The target is a PLAT domain-containing protein from Flavobacterium.

Target sequence: MRKYLIILFVIVFTESFSQINKEKVVIIFDSSKDCFKDGIFAIDNQTFVYNKKKKKKEEKFELIKDDVCTIEDLNSMVAKKTKTKREKKPEFYYSEFFNISIYIRDKENFGQLYPVERVWLVEKLIKD

Starting minibinder: NSSSSGEYREFILEVDFEDEDGRRFRILHLLRFPPSASDERIEEVVAETADDSREFAEENDVRIIEMEFSTLEDFLESQ

All structures and binding outcomes here are computed predictions, and none comes from an assay.

The first variant is T49Y/D52N, in the binder's first helix, where T49 hydrogen-bonds to target K124 and D52 forms a salt bridge with it. Predicted binding is about the same, so the starting design remains the baseline. Y49 rests against the lysine and N52 has no steady partner, which suggests that these polar bonds are dispensable.

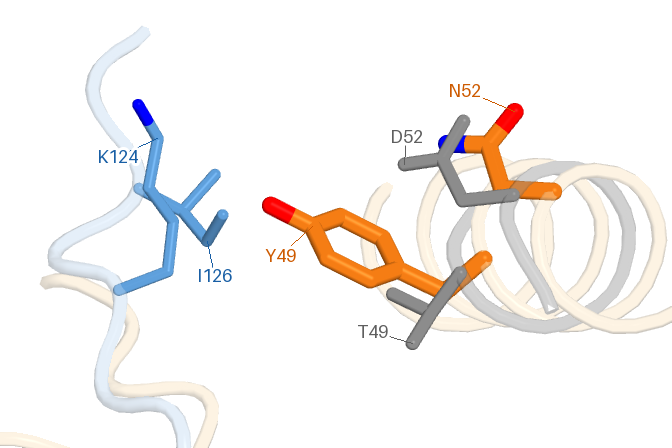
T49Y/D52N beside target K124 and I126, with old side chains gray, new ones orange and target residues blue. These views use one predicted model apiece and draw its polar contacts as dashes; the discussion ignores those that don't recur across predictions.

E20L/D52E changes a loop residue with no steady target contact, along with the aspartate paired with target K124. Predicted binding holds level, and neither change is kept. L20 finds no partner, while E52 preserves both the charge and the salt bridge.

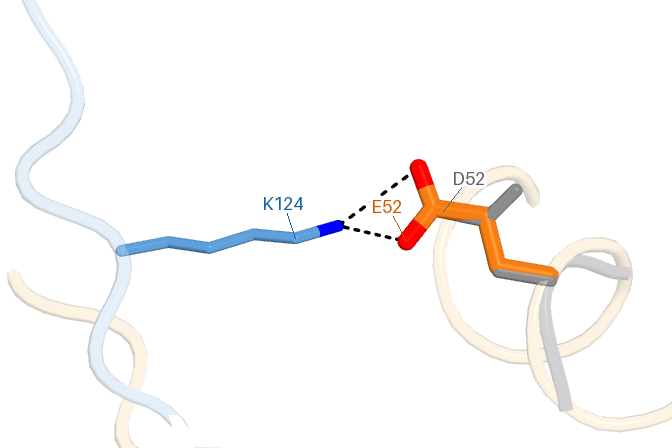
D52E next to target K124.

D61R reverses the charge of a binder loop residue that makes no lasting contact with the target. It is predicted to bind about as tightly as the baseline and is set aside. R61 also lacks a partner, so charge here seems to matter little.

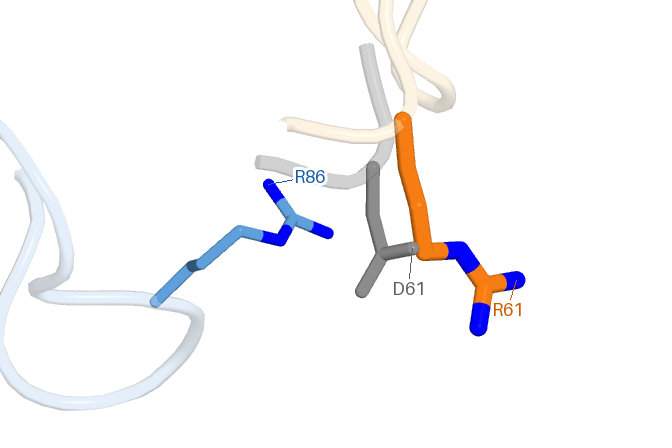
D61R with target R86.

Next is L28V/S78E. In the binder's second strand, L28 touches target V119 and makes backbone hydrogen bonds with target W120 and V122, while S78, in the second helix, grazes target K53. Predicted binding hardly moves, and the baseline stands. V28 retains those contacts and adds target L121, in keeping with valine's suitability for strands. E78 still only brushes the lysine.

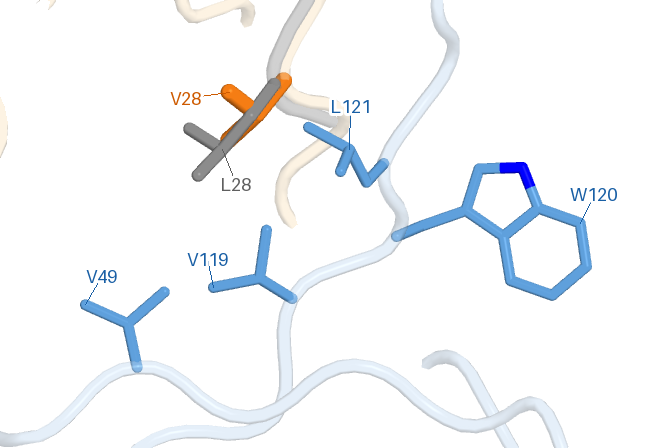
L28V among target V49, V119, W120 and L121.

D21L/D61W replaces two binder loop aspartates, D21 near the like-charged target E87 and D61 with no steady contact. The prediction is essentially unchanged, and both changes are dropped. Neither new side chain engages the target, and removing the possible repulsion brings no evident benefit.

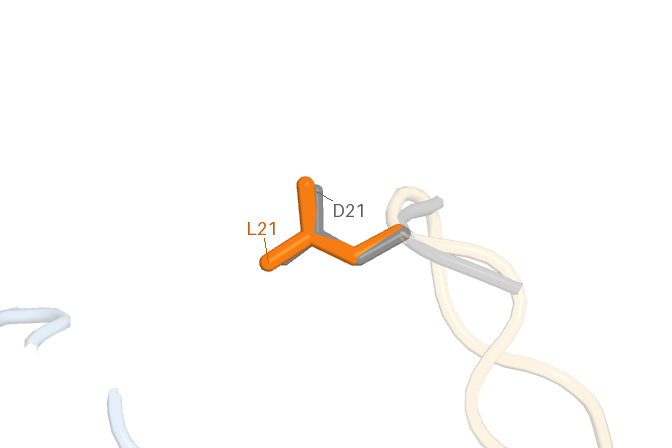
D21L, with the old binder overlaid on the new pose and no target residue near enough to draw.

E14S/L31N alters E14, a first-strand residue without a target partner, and L31, which lies against target K124 from the second strand. Predicted binding is stronger, making this the baseline. S14 stays unengaged and N31 touches target I126. Elsewhere, binder D21 gains a salt bridge to target K85, while binder T49 and D52 lose their bonds to target K124. The interface may settle differently, but neither change can be credited alone.

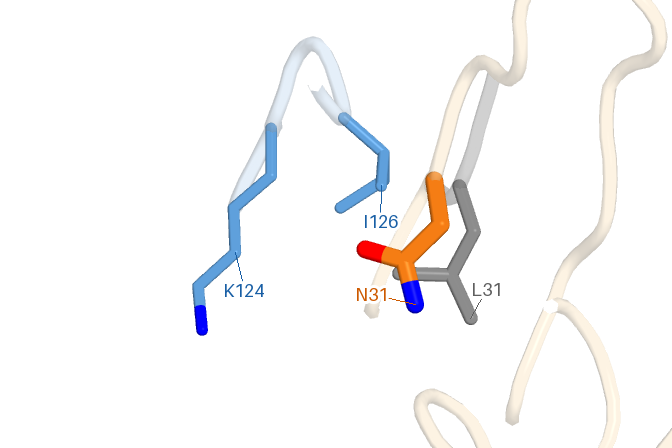
L31N near target K124 and I126.

R23P/R24L sits at the start of the binder's second strand. R23 lies across target Y93, E96 and F97, and R24 has a backbone hydrogen bond with target E96. Predicted binding is comparable, so the baseline stays. P23 loses its contacts, but L24 meets target F92, Y93 and E96, and binder N60 and V62 reach target F92. The new packing may offset the loss.

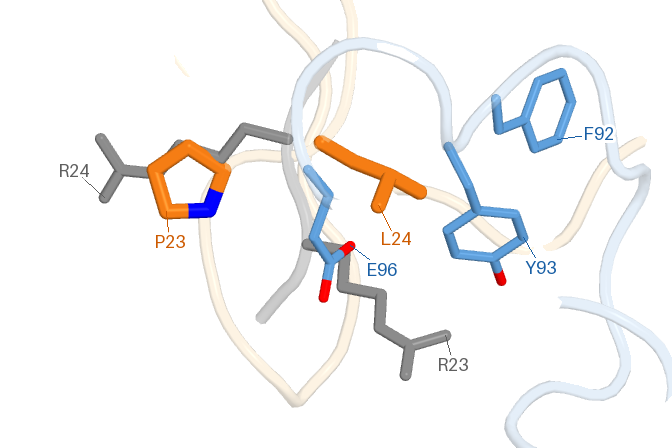
R23P/R24L by target F92, Y93 and E96, with the old binder overlaid on the new pose.

F25W/L28F enlarges two second-strand residues: F25, which contacts target F92 and Y93, and L28, which touches target V119 and pairs with the target backbone. This variant is predicted to bind far more weakly and is discarded. W25 trades target Y93 for W120, and F28 adds target V49 while keeping the pairing. Binder D19 loses its hydrogen bond to target Y93, and binder D21 loses target K85. The extra bulk may displace this end of the binder, though either change could be responsible.

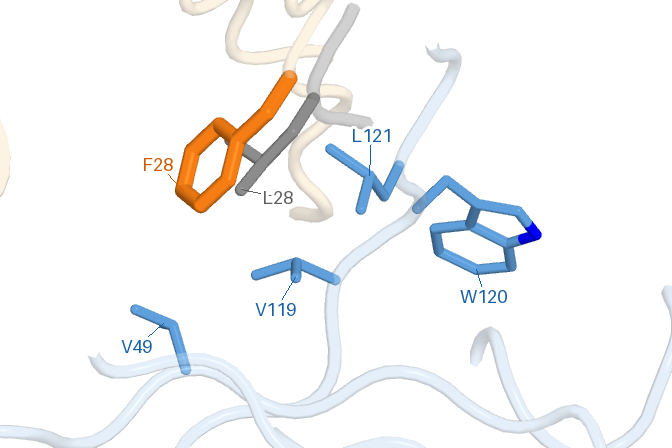
L28F surrounded by target V49, V119, W120 and L121.

P35L/L72F changes a binder loop residue and a second-helix residue, neither in steady contact with the target. Predicted binding is stronger, and both changes enter the baseline. L35 has no target partner, but F72 reaches target I40, which binder L76 no longer touches. The larger ring may cover this hydrophobic spot better, although P35L could also contribute.

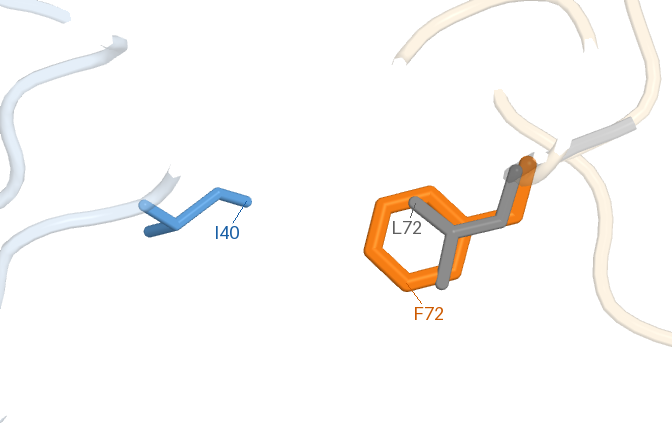
L72F and target I40.

R23L alone replaces the second-strand arginine lying over target Y93, E96 and F97. The variant is predicted to bind more tightly and becomes the baseline. L23 keeps those contacts and adds target K88, which also forms a salt bridge with binder D21. Leucine probably suits the aromatic surface, and removing a positive charge may let the lysine approach.

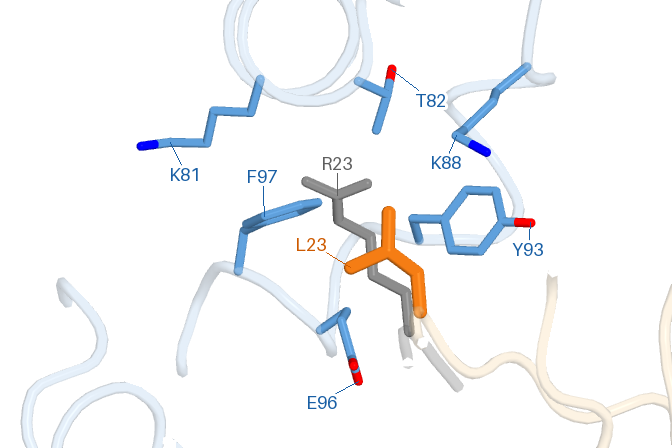
R23L amid target K81, T82, K88, Y93, E96 and F97.

F25I removes the second-strand ring that touches target F92 and Y93. Predicted binding stays much the same, and F25 is retained. I25 reaches the same partners, so a hydrophobic side chain appears sufficient without being aromatic.

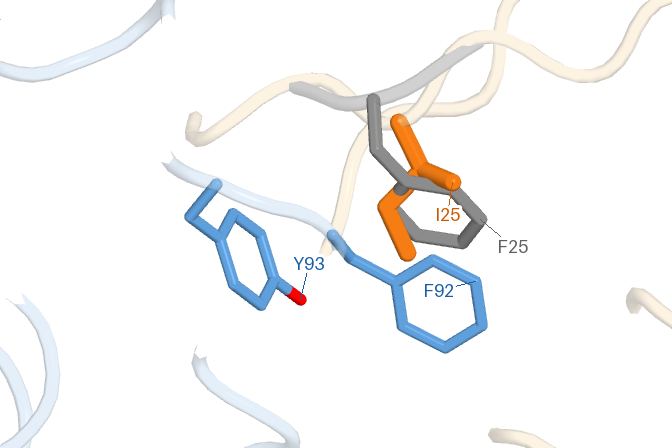
F25I against target F92 and Y93.

L23I/R24P returns to the start of that strand, where L23 contacts target K88, Y93, E96 and F97 and R24 has its backbone bond with target E96. Predicted binding is weaker, so the baseline holds. I23 keeps only target Y93, P24 merely skims target F92 and S95, and binder D19 and F25 lose their links to target Y93. Isoleucine branches closer to the backbone and proline has no amide hydrogen to donate, so either could disturb the fit.

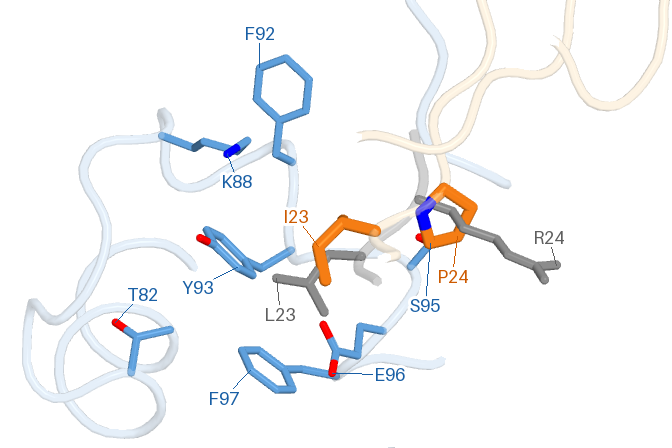
L23I/R24P with target T82, K88, F92, Y93, S95, E96 and F97.

Further along the strand, I27T/F33Y changes the residues resting on target W120 and I126, respectively. There is no real shift in predicted binding, and the pair is not adopted. Each new residue keeps its partner, suggesting that both sites tolerate a hydroxyl.

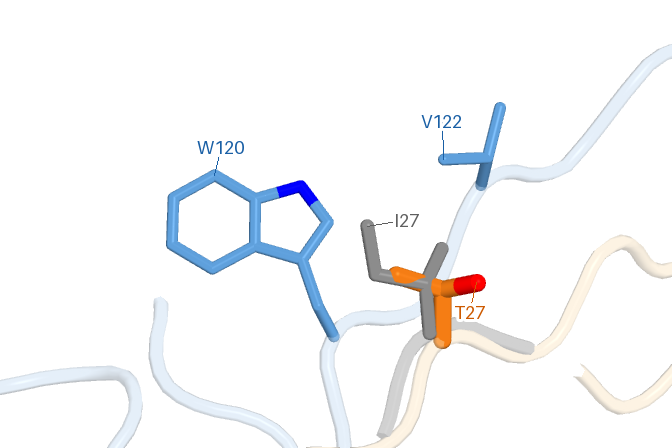
I27T beside target W120 and V122.

F33Y by itself alters the second-strand ring touching target I126. Predicted binding again matches the baseline, which is kept. Y33 makes the same contact, presumably through the ring it shares with phenylalanine.

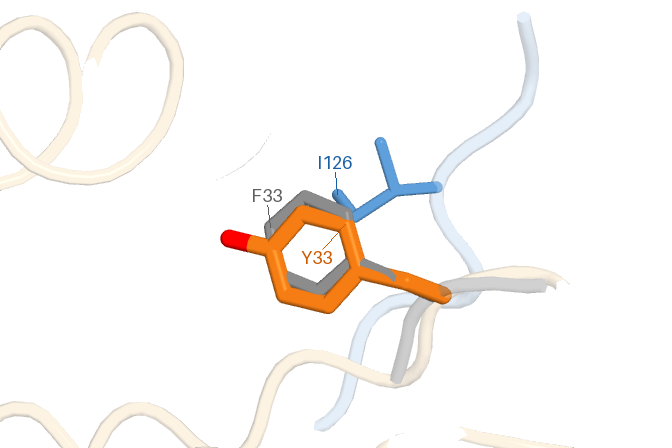
F33Y next to target I126.

L23K/L30F also falls in the second strand. L23 touches target K88, Y93, E96 and F97, while L30 touches target E123 and pairs with the backbone of target V122 and K124. Predicted binding is much weaker, and the variant is dropped. F30 keeps the old contacts. K23 gains a salt bridge to target E87 but loses target K88, as do binder D19 and D21. The positive charge may push that lysine away, but arginine here had a much smaller cost, so the bulk of F30 may also matter.

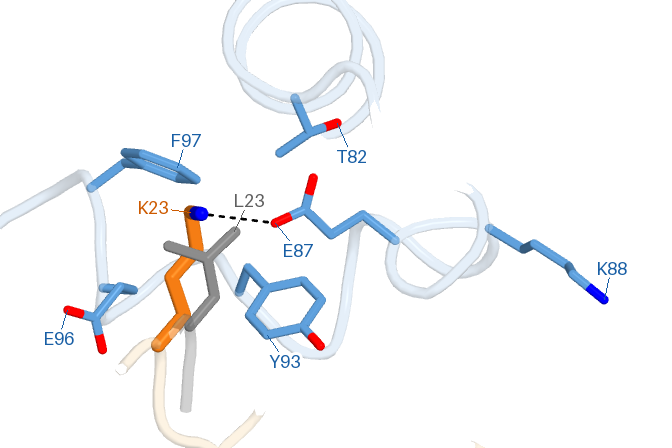
L23K among target T82, E87, K88, Y93, E96 and F97.

R26W/Q79E changes second-strand R26, which touches target V119 and pairs with the backbone of target W120, and the binder's last residue, which touches target V49. It is predicted to bind more weakly and is not kept. W26 preserves the old contacts. E79 leaves target V49 for K53, and binder S78 loses its backbone bond to that lysine. These contacts do not clearly explain the decline.

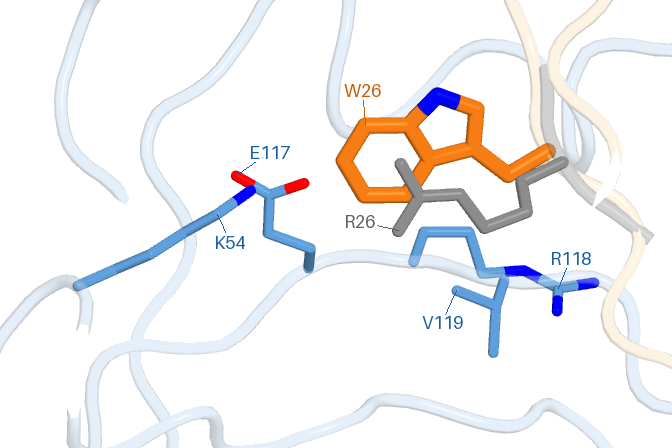
R26W near target K54, E117, R118 and V119.

The best design overall carries E14S/R23L/L31N/P35L/L72F. Its modelled interface is confident, and it is predicted to bind far more tightly than the starting design.

Final sequence: NSSSSGEYREFILSVDFEDEDGLRFRILHLNRFPLSASDERIEEVVAETADDSREFAEENDVRIIEMEFSTFEDFLESQ

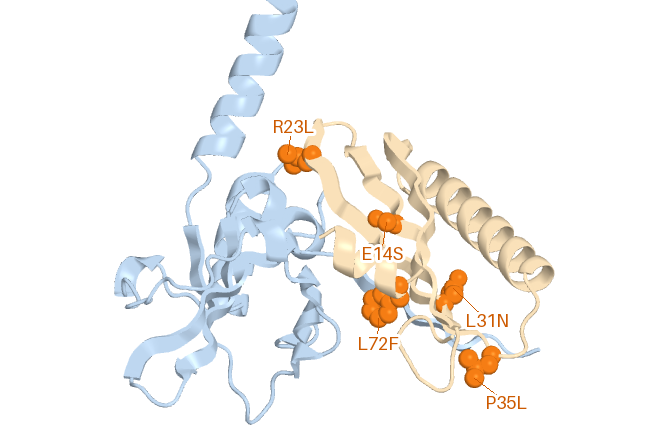
The final complex, with the target pale blue, the binder pale orange and side chains that differ from the start as orange spheres.

The predictions favor a binder that extends the target's strand, with binder positions 26, 28, 30 and 32 pairing with the backbone of target W120, V122, K124 and I126. Modest hydrophobic side chains suit this stretch, such as leucine or valine at 28 and leucine at 30, while binder R32 pairs its charge with target E123. Binder 27 accepts isoleucine or threonine against target W120, and binder 33 accepts phenylalanine or tyrosine against target I126.

Over the target's F92, Y93 and F97 patch, the best-supported choice is leucine at binder 23, with phenylalanine or isoleucine at 25 and aspartates at 19 and 21 to meet target K88. Phenylalanine at binder 72 against target I40 and asparagine at 31 are also favored, though each arrives with another change. Polar bonds from the binder's first helix to target K124 appear optional.

The predictions argue against a positive charge at binder 23, the L23I/R24P pair, and large new aromatics at binder 25, 26, 28 or 30. Each of those aromatics appears only in a double change, so they are a warning as a group, with no individual penalty established.